# Substitutions in a minibinder against an Amygdalobacter ferritin-like protein

The target was a ferritin-like protein from Amygdalobacter.

Target sequence: MDKKLQEMLNVYCANFGLGYIKVCNLHWNVKGKGFITAHKYLESEYENWAEYLDEVAEHLRINGVCPPATLKAYLELATLKEKVSEEVECMDAYQIWYKDMETQCALAKEIRAYADEIGAVDTANMLDDQIADFNKALWMLKMQISD

Starting binder sequence: GMTIEELKKLLVSLQLRIFDAMQIMQKIPTNEENFEGKKAELARLIKEYRKTSNELEAKIEAEQ

Predicted structure:
Amino acid sequence: MDKKLQEMLNVYCANFGLGYIKVCNLHWNVKGKGFITAHKYLESEYENWAEYLDEVAEHLRINGVCPPATLKAYLELATLKEKVSEEVECMDAYQIWYKDMETQCALAKEIRAYADEIGAVDTANMLDDQIADFNKALWMLKMQISD
Amino acid sequence: GMTIEELKKLLVSLQLRIFDAMQIMQKIPTNEENFEGKKAELARLIKEYRKTSNELEAKIEAEQ
Repeated sequence: MDKKLQEMLNVYCANFGLGYIKVCNLHWNVKGKGFITAHKYLESEYENWAEYLDEVAEHLRINGVCPPATLKAYLELATLKEKVSEEVECMDAYQIWYKDMETQCALAKEIRAYADEIGAVDTANMLDDQIADFNKALWMLKMQISD
Repeated sequence: GMTIEELKKLLVSLQLRIFDAMQIMQKIPTNEENFEGKKAELARLIKEYRKTSNELEAKIEAEQ
């Protein structure tokens, strides 16, 4: 696997690992108006991010490399920032998560552009699917924030 | 009217409906016929349900 592509995918993978715990944190700690909606939505998000983590890690393995797979590696590689465990209003949780998804989607697009440049068709195809998912998720969540 | 327990059950049902609508909206294929129309209608429905949910939460709080 191209070394630059591997480095970018390692960051992307670490963001899914760190982000998984972050959305769990939000899911556990939401309070206030619209609680049930937010609680279930954030649960669906950590389920989605666990699946994305597995997909990216397996993609790395299919291409002959071991993914980052320790909490230490995630903290060292990730560009997402941890959040302290504390109560959060549902609207604030949506806004925090929206920014993290934006960050991850932007990274996915950057990797996709590089994968396309070097002819890594399998990586580009995986990222196309994930970018489409992110675009719909960001659009939907923006409507919750904009109310 | 409704009892506090009936209002709370209605609130739970309504917030679950909002979540279900969010899931449906997120899963609409972009190549689906009338994608923009379906998207706009779900957005309108979610906004309407959320307004009702907020009113219901306020009513429950006032009556407790």

Nothing was measured experimentally; all structures and effects on binding were computational predictions.

## Q15L and K39Y

The first step made Q15L and K39Y in the starting binder, the initial reference. Q15, in helix 1, lay against target G34 and I36 and hydrogen-bonded with I36 and T37; K39, in helix 2, rested on target W139. For binding, the pair was predicted to be highly detrimental. No reliable complex emerged. Leucine lacks glutamine's hydrogen-bonding amide, a plausible cause, although K39Y may have contributed.

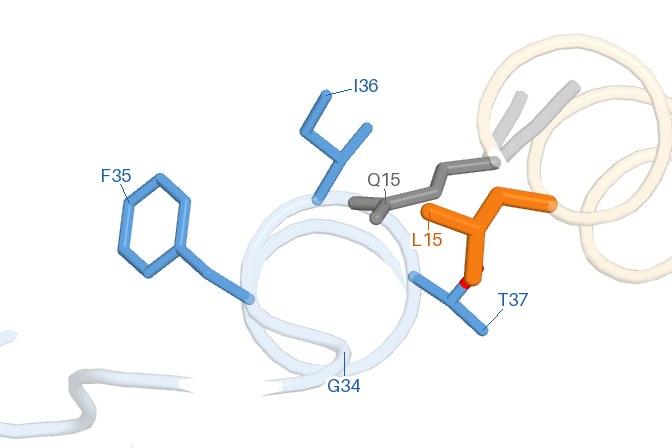
Q15L near target G34, F35, I36 and T37, with the old side chain gray, the new one orange and target residues blue. These views use one predicted model apiece and draw its polar contacts as dashes; some don't hold up in repeat predictions, and the text doesn't count them.

## M22S and I46N

Binder M22, in helix 1, packed against target Y41, M140 and Q144, while I46, in helix 2, grazed Q144. Checked in silico, M22S with I46N looked like a large downgrade. The binder could not be placed with confidence. Both substitutions introduced smaller, polar side chains, probably removing hydrophobic packing.

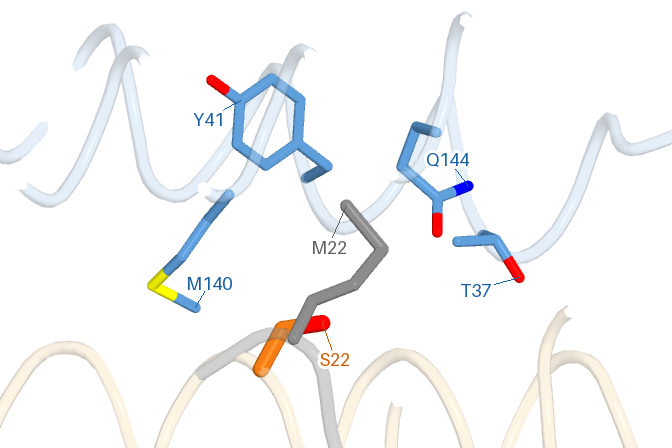
M22S beside target T37, Y41, M140 and Q144.

## M22I, M25Y and Q26V

This step changed helix 1 at M22, at M25, which contacted target W139, M140 and M143, and at Q26, which met target K136 and A137. With M22I, M25Y and Q26V, the binder was expected to bind much worse. Its position remained unresolved. Branched or aromatic side chains may have fitted poorly where flexible ones had lain.

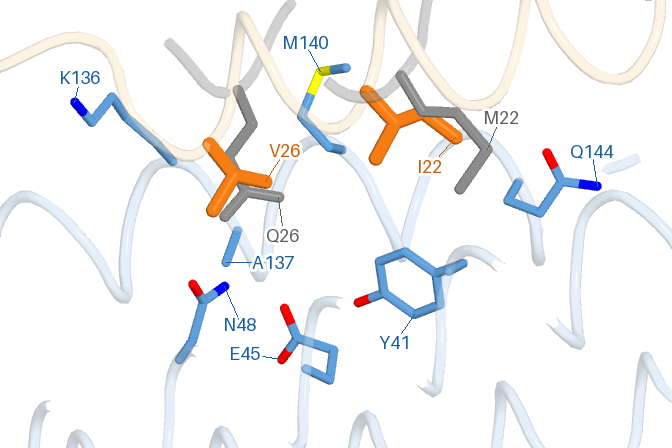
M22I and Q26V among target Y41, E45, N48, K136, A137, M140 and Q144.

## F19Y and Q23F

In binder helix 1, F19 covered target T37, K40, Y41 and S44, and Q23 brushed S44. The F19Y/Q23F variant was dropped, with weaker predicted binding. Y19 kept its predecessor's partners except T37, and F23 found no stable contact. The added hydroxyl or the unpartnered ring may have been unfavorable, but their effects could not be separated.

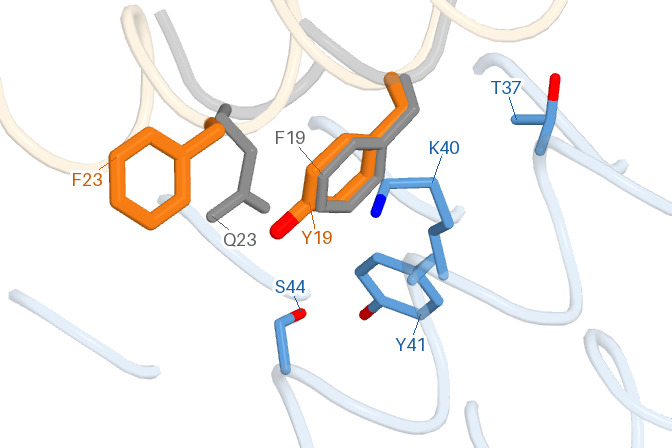
F19Y and Q23F facing target T37, K40, Y41 and S44.

## M22S, K39W and R50H

M22S and K39W altered the binder's contacts around target M140 and W139. R50H replaced a helix 2 arginine that hydrogen-bonded to target M143 and Q144 and formed a salt bridge with D147. The combination was computed to be strongly detrimental to binding.

S22 scarcely reached M140, and H50 merely rested against D147. W39 spread over W139, M140 and M143, while binder M25 lost W139 and M143. The larger ring apparently could not compensate, and histidine, shorter and usually uncharged, was a poor substitute for arginine's polar network.

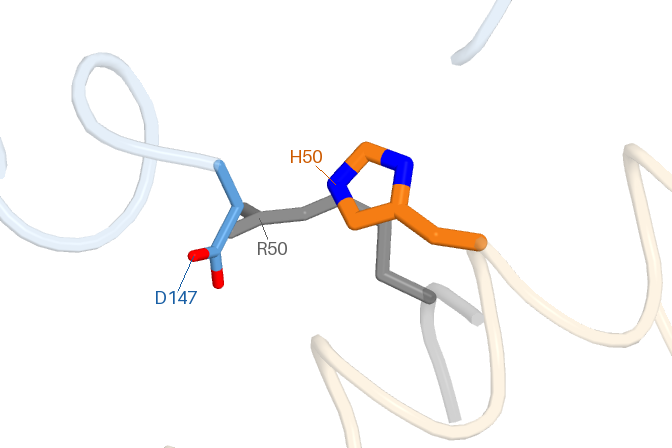
R50H beside target D147, with the old binder laid onto the new pose.

## L16M and M22H

Binder L16, in helix 1, leaned on target I36 and K40, and M22 lay between target Y41 and M140. In silico, L16M with M22H appeared to be a severe downgrade. No dependable binding arrangement was found. Since L16M preserved hydrophobic character, the polar ring at position 22 was the likelier liability.

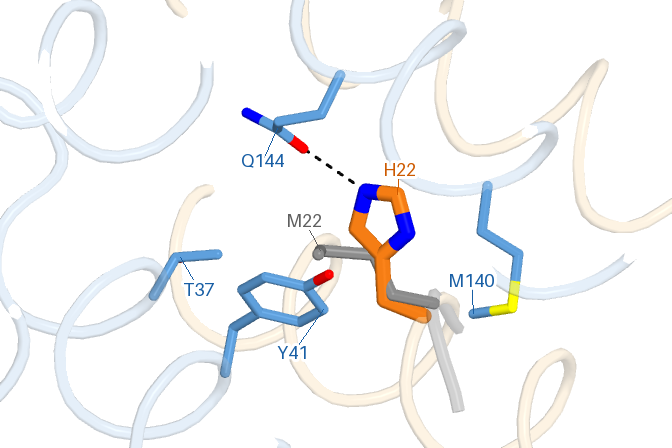
M22H near target T37, Y41, M140 and Q144.

## Q15K and K39N

This step returned to binder Q15, hydrogen-bonded to the target's I36 backbone, and K39, resting on target W139. Making Q15K and K39N was predicted to weaken binding greatly. The complex was too uncertain to interpret. Lysine cannot accept hydrogen bonds as glutamine does, and asparagine may have been too short to cover the tryptophan.

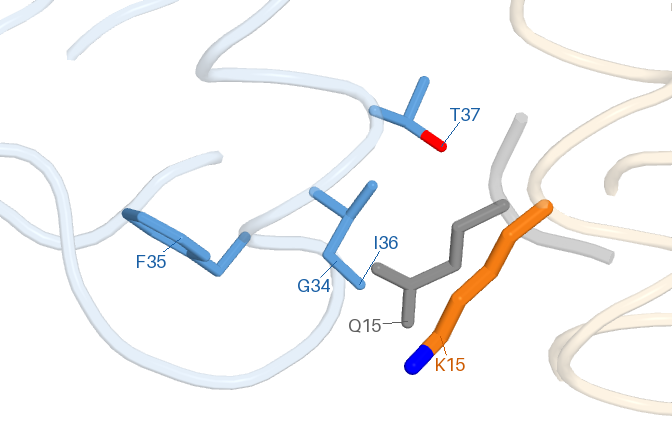
Q15K alongside target G34, F35, I36 and T37.

## Q15D, L16E and K39Q

Binder Q15 and L16 both packed against target I36, while K39 contacted target W139. The Q15D/L16E/K39Q variant was discarded, as it was expected to bind far worse. It gave no trustworthy pose. Adjacent carboxylates would be costly to bury against an isoleucine, and aspartate's side chain cannot normally donate a hydrogen bond to the target backbone.

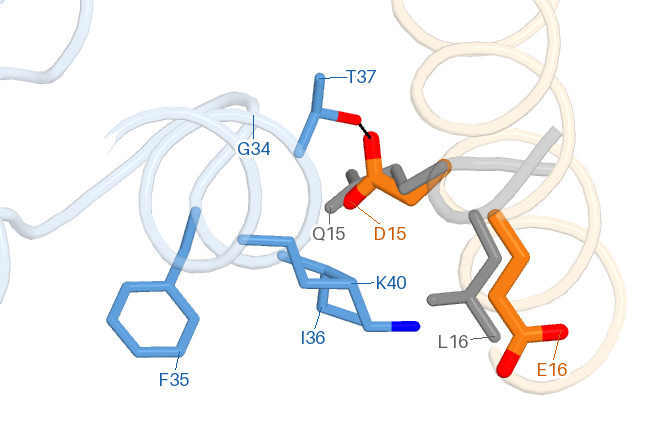
Q15D and L16E near target G34, F35, I36, T37 and K40.

## Q23N and I46A

Binder Q23 and I46 made only glancing contacts, with target S44 and Q144 respectively. Q23N with I46A was predicted to be very detrimental to binding. N23 had no persistent partner, A46 just reached target M143, and binder F19 lost target T37 and S44. These changes did not readily explain so large an effect; I46 may also have supported the packing between the binder's helices.

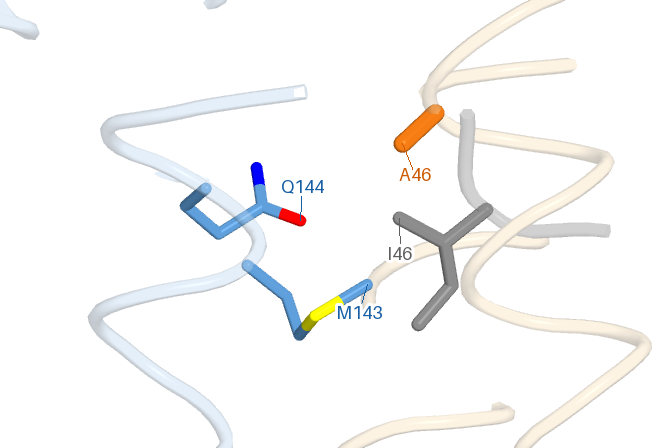
I46A beside target M143 and Q144.

## M22L, Q23E and K39Q

This step substituted binder M22, which bridged target Y41, M140 and Q144, Q23 near target S44, and K39 on target W139. Evaluated computationally, M22L with Q23E and K39Q looked like a downgrade.

Q39 still contacted W139, but E23 had no lasting partner and L22 retained only M140. Leucine seemed to offer suitable hydrophobicity without methionine's reach. The starting design remained the reference.

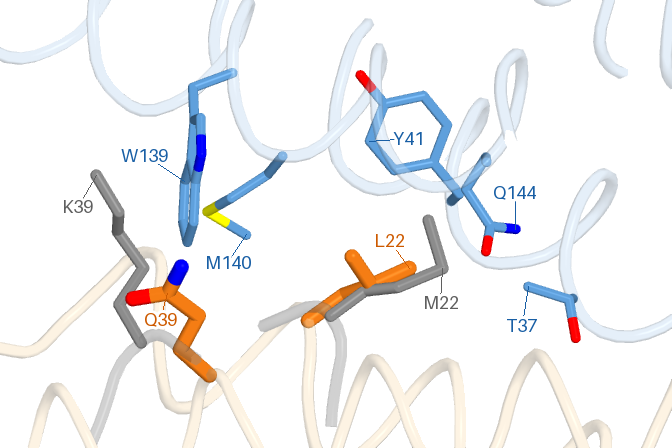
M22L and K39Q with target T37, Y41, W139, M140 and Q144.

## F19H and A43L

Binder F19 lay across the target helix bearing K40 and Y41, and A43, in helix 2, touched target M143. With F19H and A43L, the binder was predicted to bind much less well. No convincing complex formed. Histidine offered a smaller, more polar ring, while leucine may have crowded a space previously filled by a methyl group.

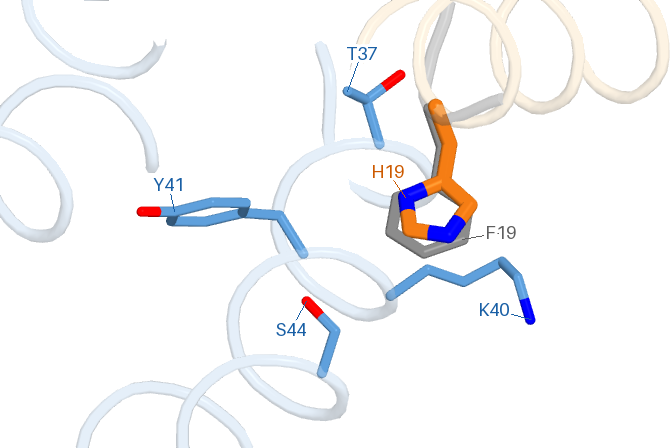
F19H opposite target T37, K40, Y41 and S44.

## T3S and Y49F

Neither binder T3, in the N-terminal loop, nor Y49, in helix 2, had a stable target contact. The T3S/Y49F variant was kept as the new reference, with stronger predicted binding.

S3 stayed uninvolved, whereas F49 packed against the target's K33 and G34 loop. Removing the hydroxyl plausibly let the ring settle there, although Y49F was not tested alone. Binder Q23 also gained a hydrogen bond to target S44. The binder's F19 lost target T37, M22 lost M140 and M25 lost M143, suggesting that these particular contacts were dispensable.

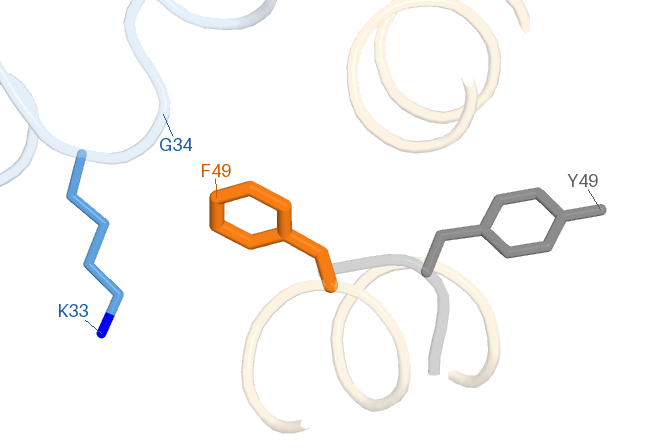
Y49F beside target K33 and G34.

## F35Y, K39Q and A43V

In helix 2 of the new reference, F35 grazed target W139, K39 packed against it, and A43 only skimmed target M143. Together, F35Y, K39Q and A43V were predicted to benefit binding, and all were carried forward.

V43 engaged both W139 and M143, Q39 kept W139, and Y35 lightly touched target K136. Binder L42 shifted from M143 to W139, M22 regained M140, and M25 lost W139. Valine's modest extra bulk may have filled this hydrophobic patch, though no substitution was isolated. K39Q had also appeared in unsuccessful variants, so their failure had not shown it to be harmful.

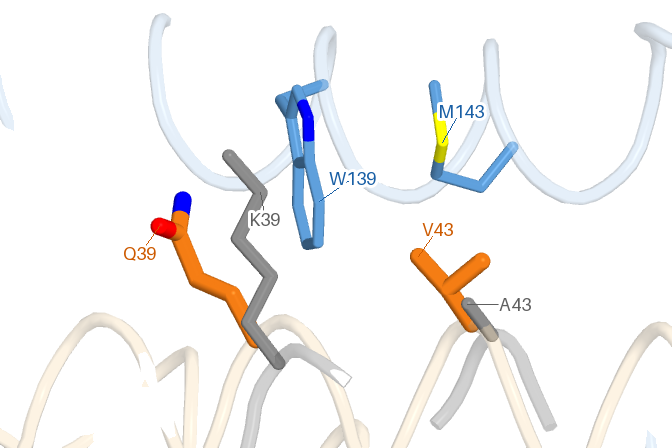
K39Q and A43V against target W139 and M143.

## V12I, F19P and I28Y

Binder V12, in helix 1, contacted target I36, and F19 contacted target K40, Y41 and S44. I28, in the connecting loop, made a backbone hydrogen bond to target K136. Modelled together, V12I, F19P and I28Y amounted to a major downgrade.

I12 and Y28 preserved the old contacts, but P19 reached only T37 and K40, and binder Q23 lost its bond to S44. Proline was the probable culprit, since it removed the aromatic ring and tends to distort helices.

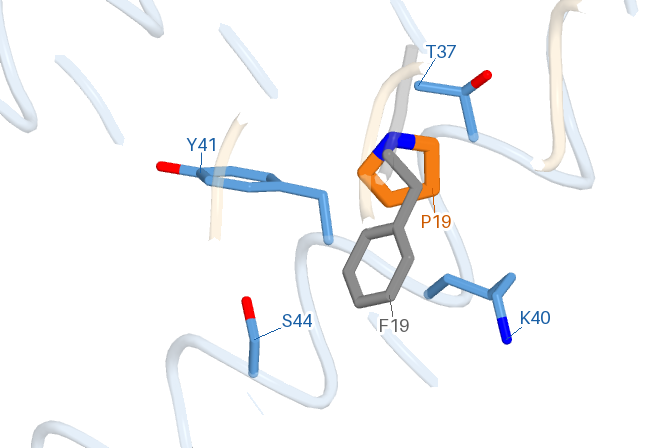
F19P facing target T37, K40, Y41 and S44.

## Q23M and K38H

In the reference, binder Q23 hydrogen-bonded to target S44, while K38, in helix 2, had no regular target partner. With Q23M and K38H, the binder was expected to bind better, and this variant became the reference.

M23 packed against S44, H38 remained without a steady contact, and binder Y35 settled against target K136. Flexible, nonpolar packing may have suited position 23 better than an exposed hydrogen bond competing with water, though an indirect effect of H38 remained possible.

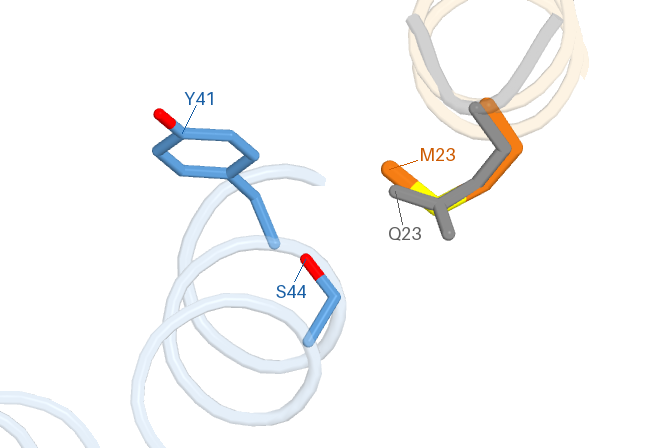
Q23M near target Y41 and S44.

## L16V, F19H and V43M

Binder L16 packed against target I36 and K40, F19 against K40 and Y41, and V43 against W139 and M143. The L16V/F19H/V43M variant was rejected, with much weaker computed binding. M43 kept both partners, but V16 hardly reached I36 and H19 retained only K40. The smaller helix 1 side chains probably left the target's I36 and Y41 poorly covered.

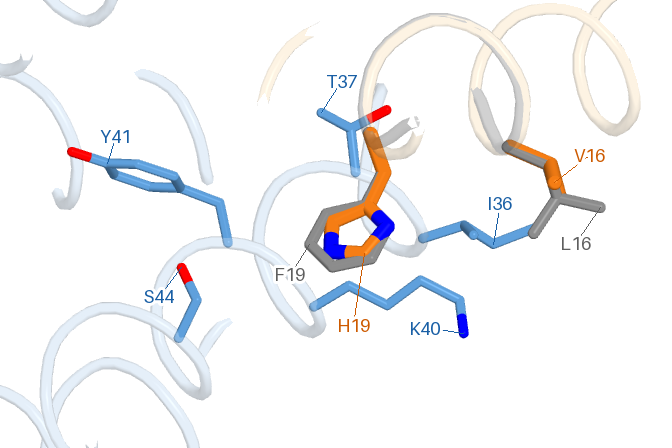
F19H and L16V opposite target I36, T37, K40, Y41 and S44.

## I28Y and L42V

Binder I28 bonded to target K136 through its backbone, and L42, in helix 2, contacted target W139 and M140. I28Y with L42V was predicted to be detrimental to binding, and the reference was unchanged. Y28 kept the backbone bond, whereas V42 lost M140. Valine's shorter reach was a plausible cause, although I28Y had now featured in two unsuccessful variants.

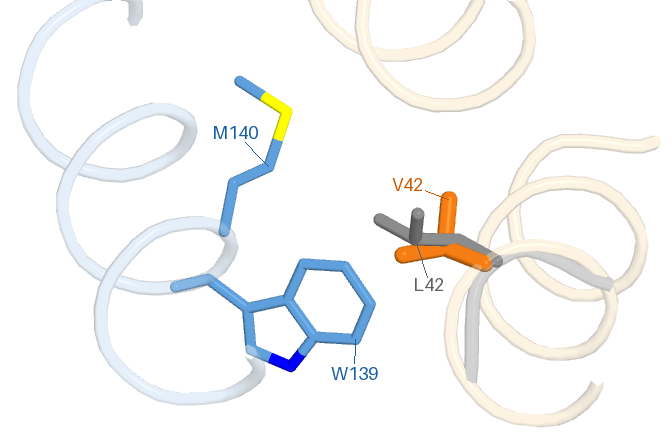
L42V beside target W139 and M140.

## The final design and the target's preferences

The best design carried T3S, Q23M, F35Y, K38H, K39Q, A43V and Y49F. Its interface was modelled with confidence, and it was predicted to bind far better than the starting design.

Final binder sequence: GMSIEELKKLLVSLQLRIFDAMMIMQKIPTNEENYEGHQAELVRLIKEFRKTSNELEAKIEAEQ

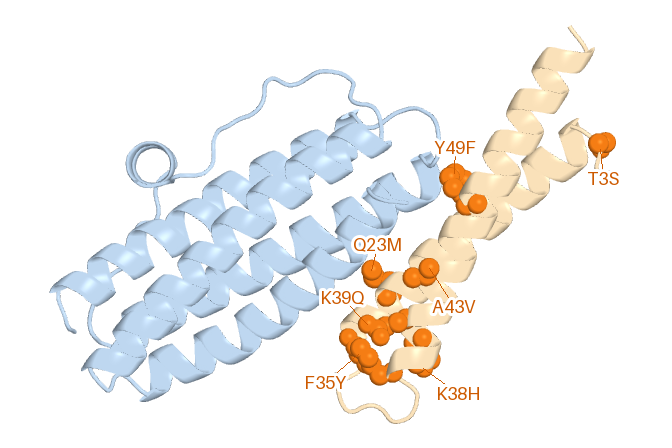
The whole final complex, with the target pale blue, the binder pale orange and side chains that differ from the start shown as orange spheres.

Because substitutions were always combined, preferences at single positions remained inferences. On binder helix 1, the predictions favored glutamine at 15 for hydrogen bonds to target F35, I36 and T37, leucine at 16 against I36 and K40, and phenylalanine at 19 against K40 and Y41. They also favored long, flexible methionines at 22, spanning target Y41, M140 and Q144, and at 23, against S44.

On helix 2, they favored aliphatic L42, V43 and I46 over the target's surface from W139 to Q144, with Q39 tolerated beside W139. Polar and aromatic contacts flanked this patch: binder R50 paired with target D147 and the nearby backbone, F49 covered target K33 and G34, and E57 formed a salt bridge with K33.

The predictions argued against replacing the amide at binder position 15, placing charge at 16, putting polar rings or proline at 19, and shortening the side chains at 16, 22, 42, 46 or 50. They favored preserving these anchors while adding modest nonpolar contact around them.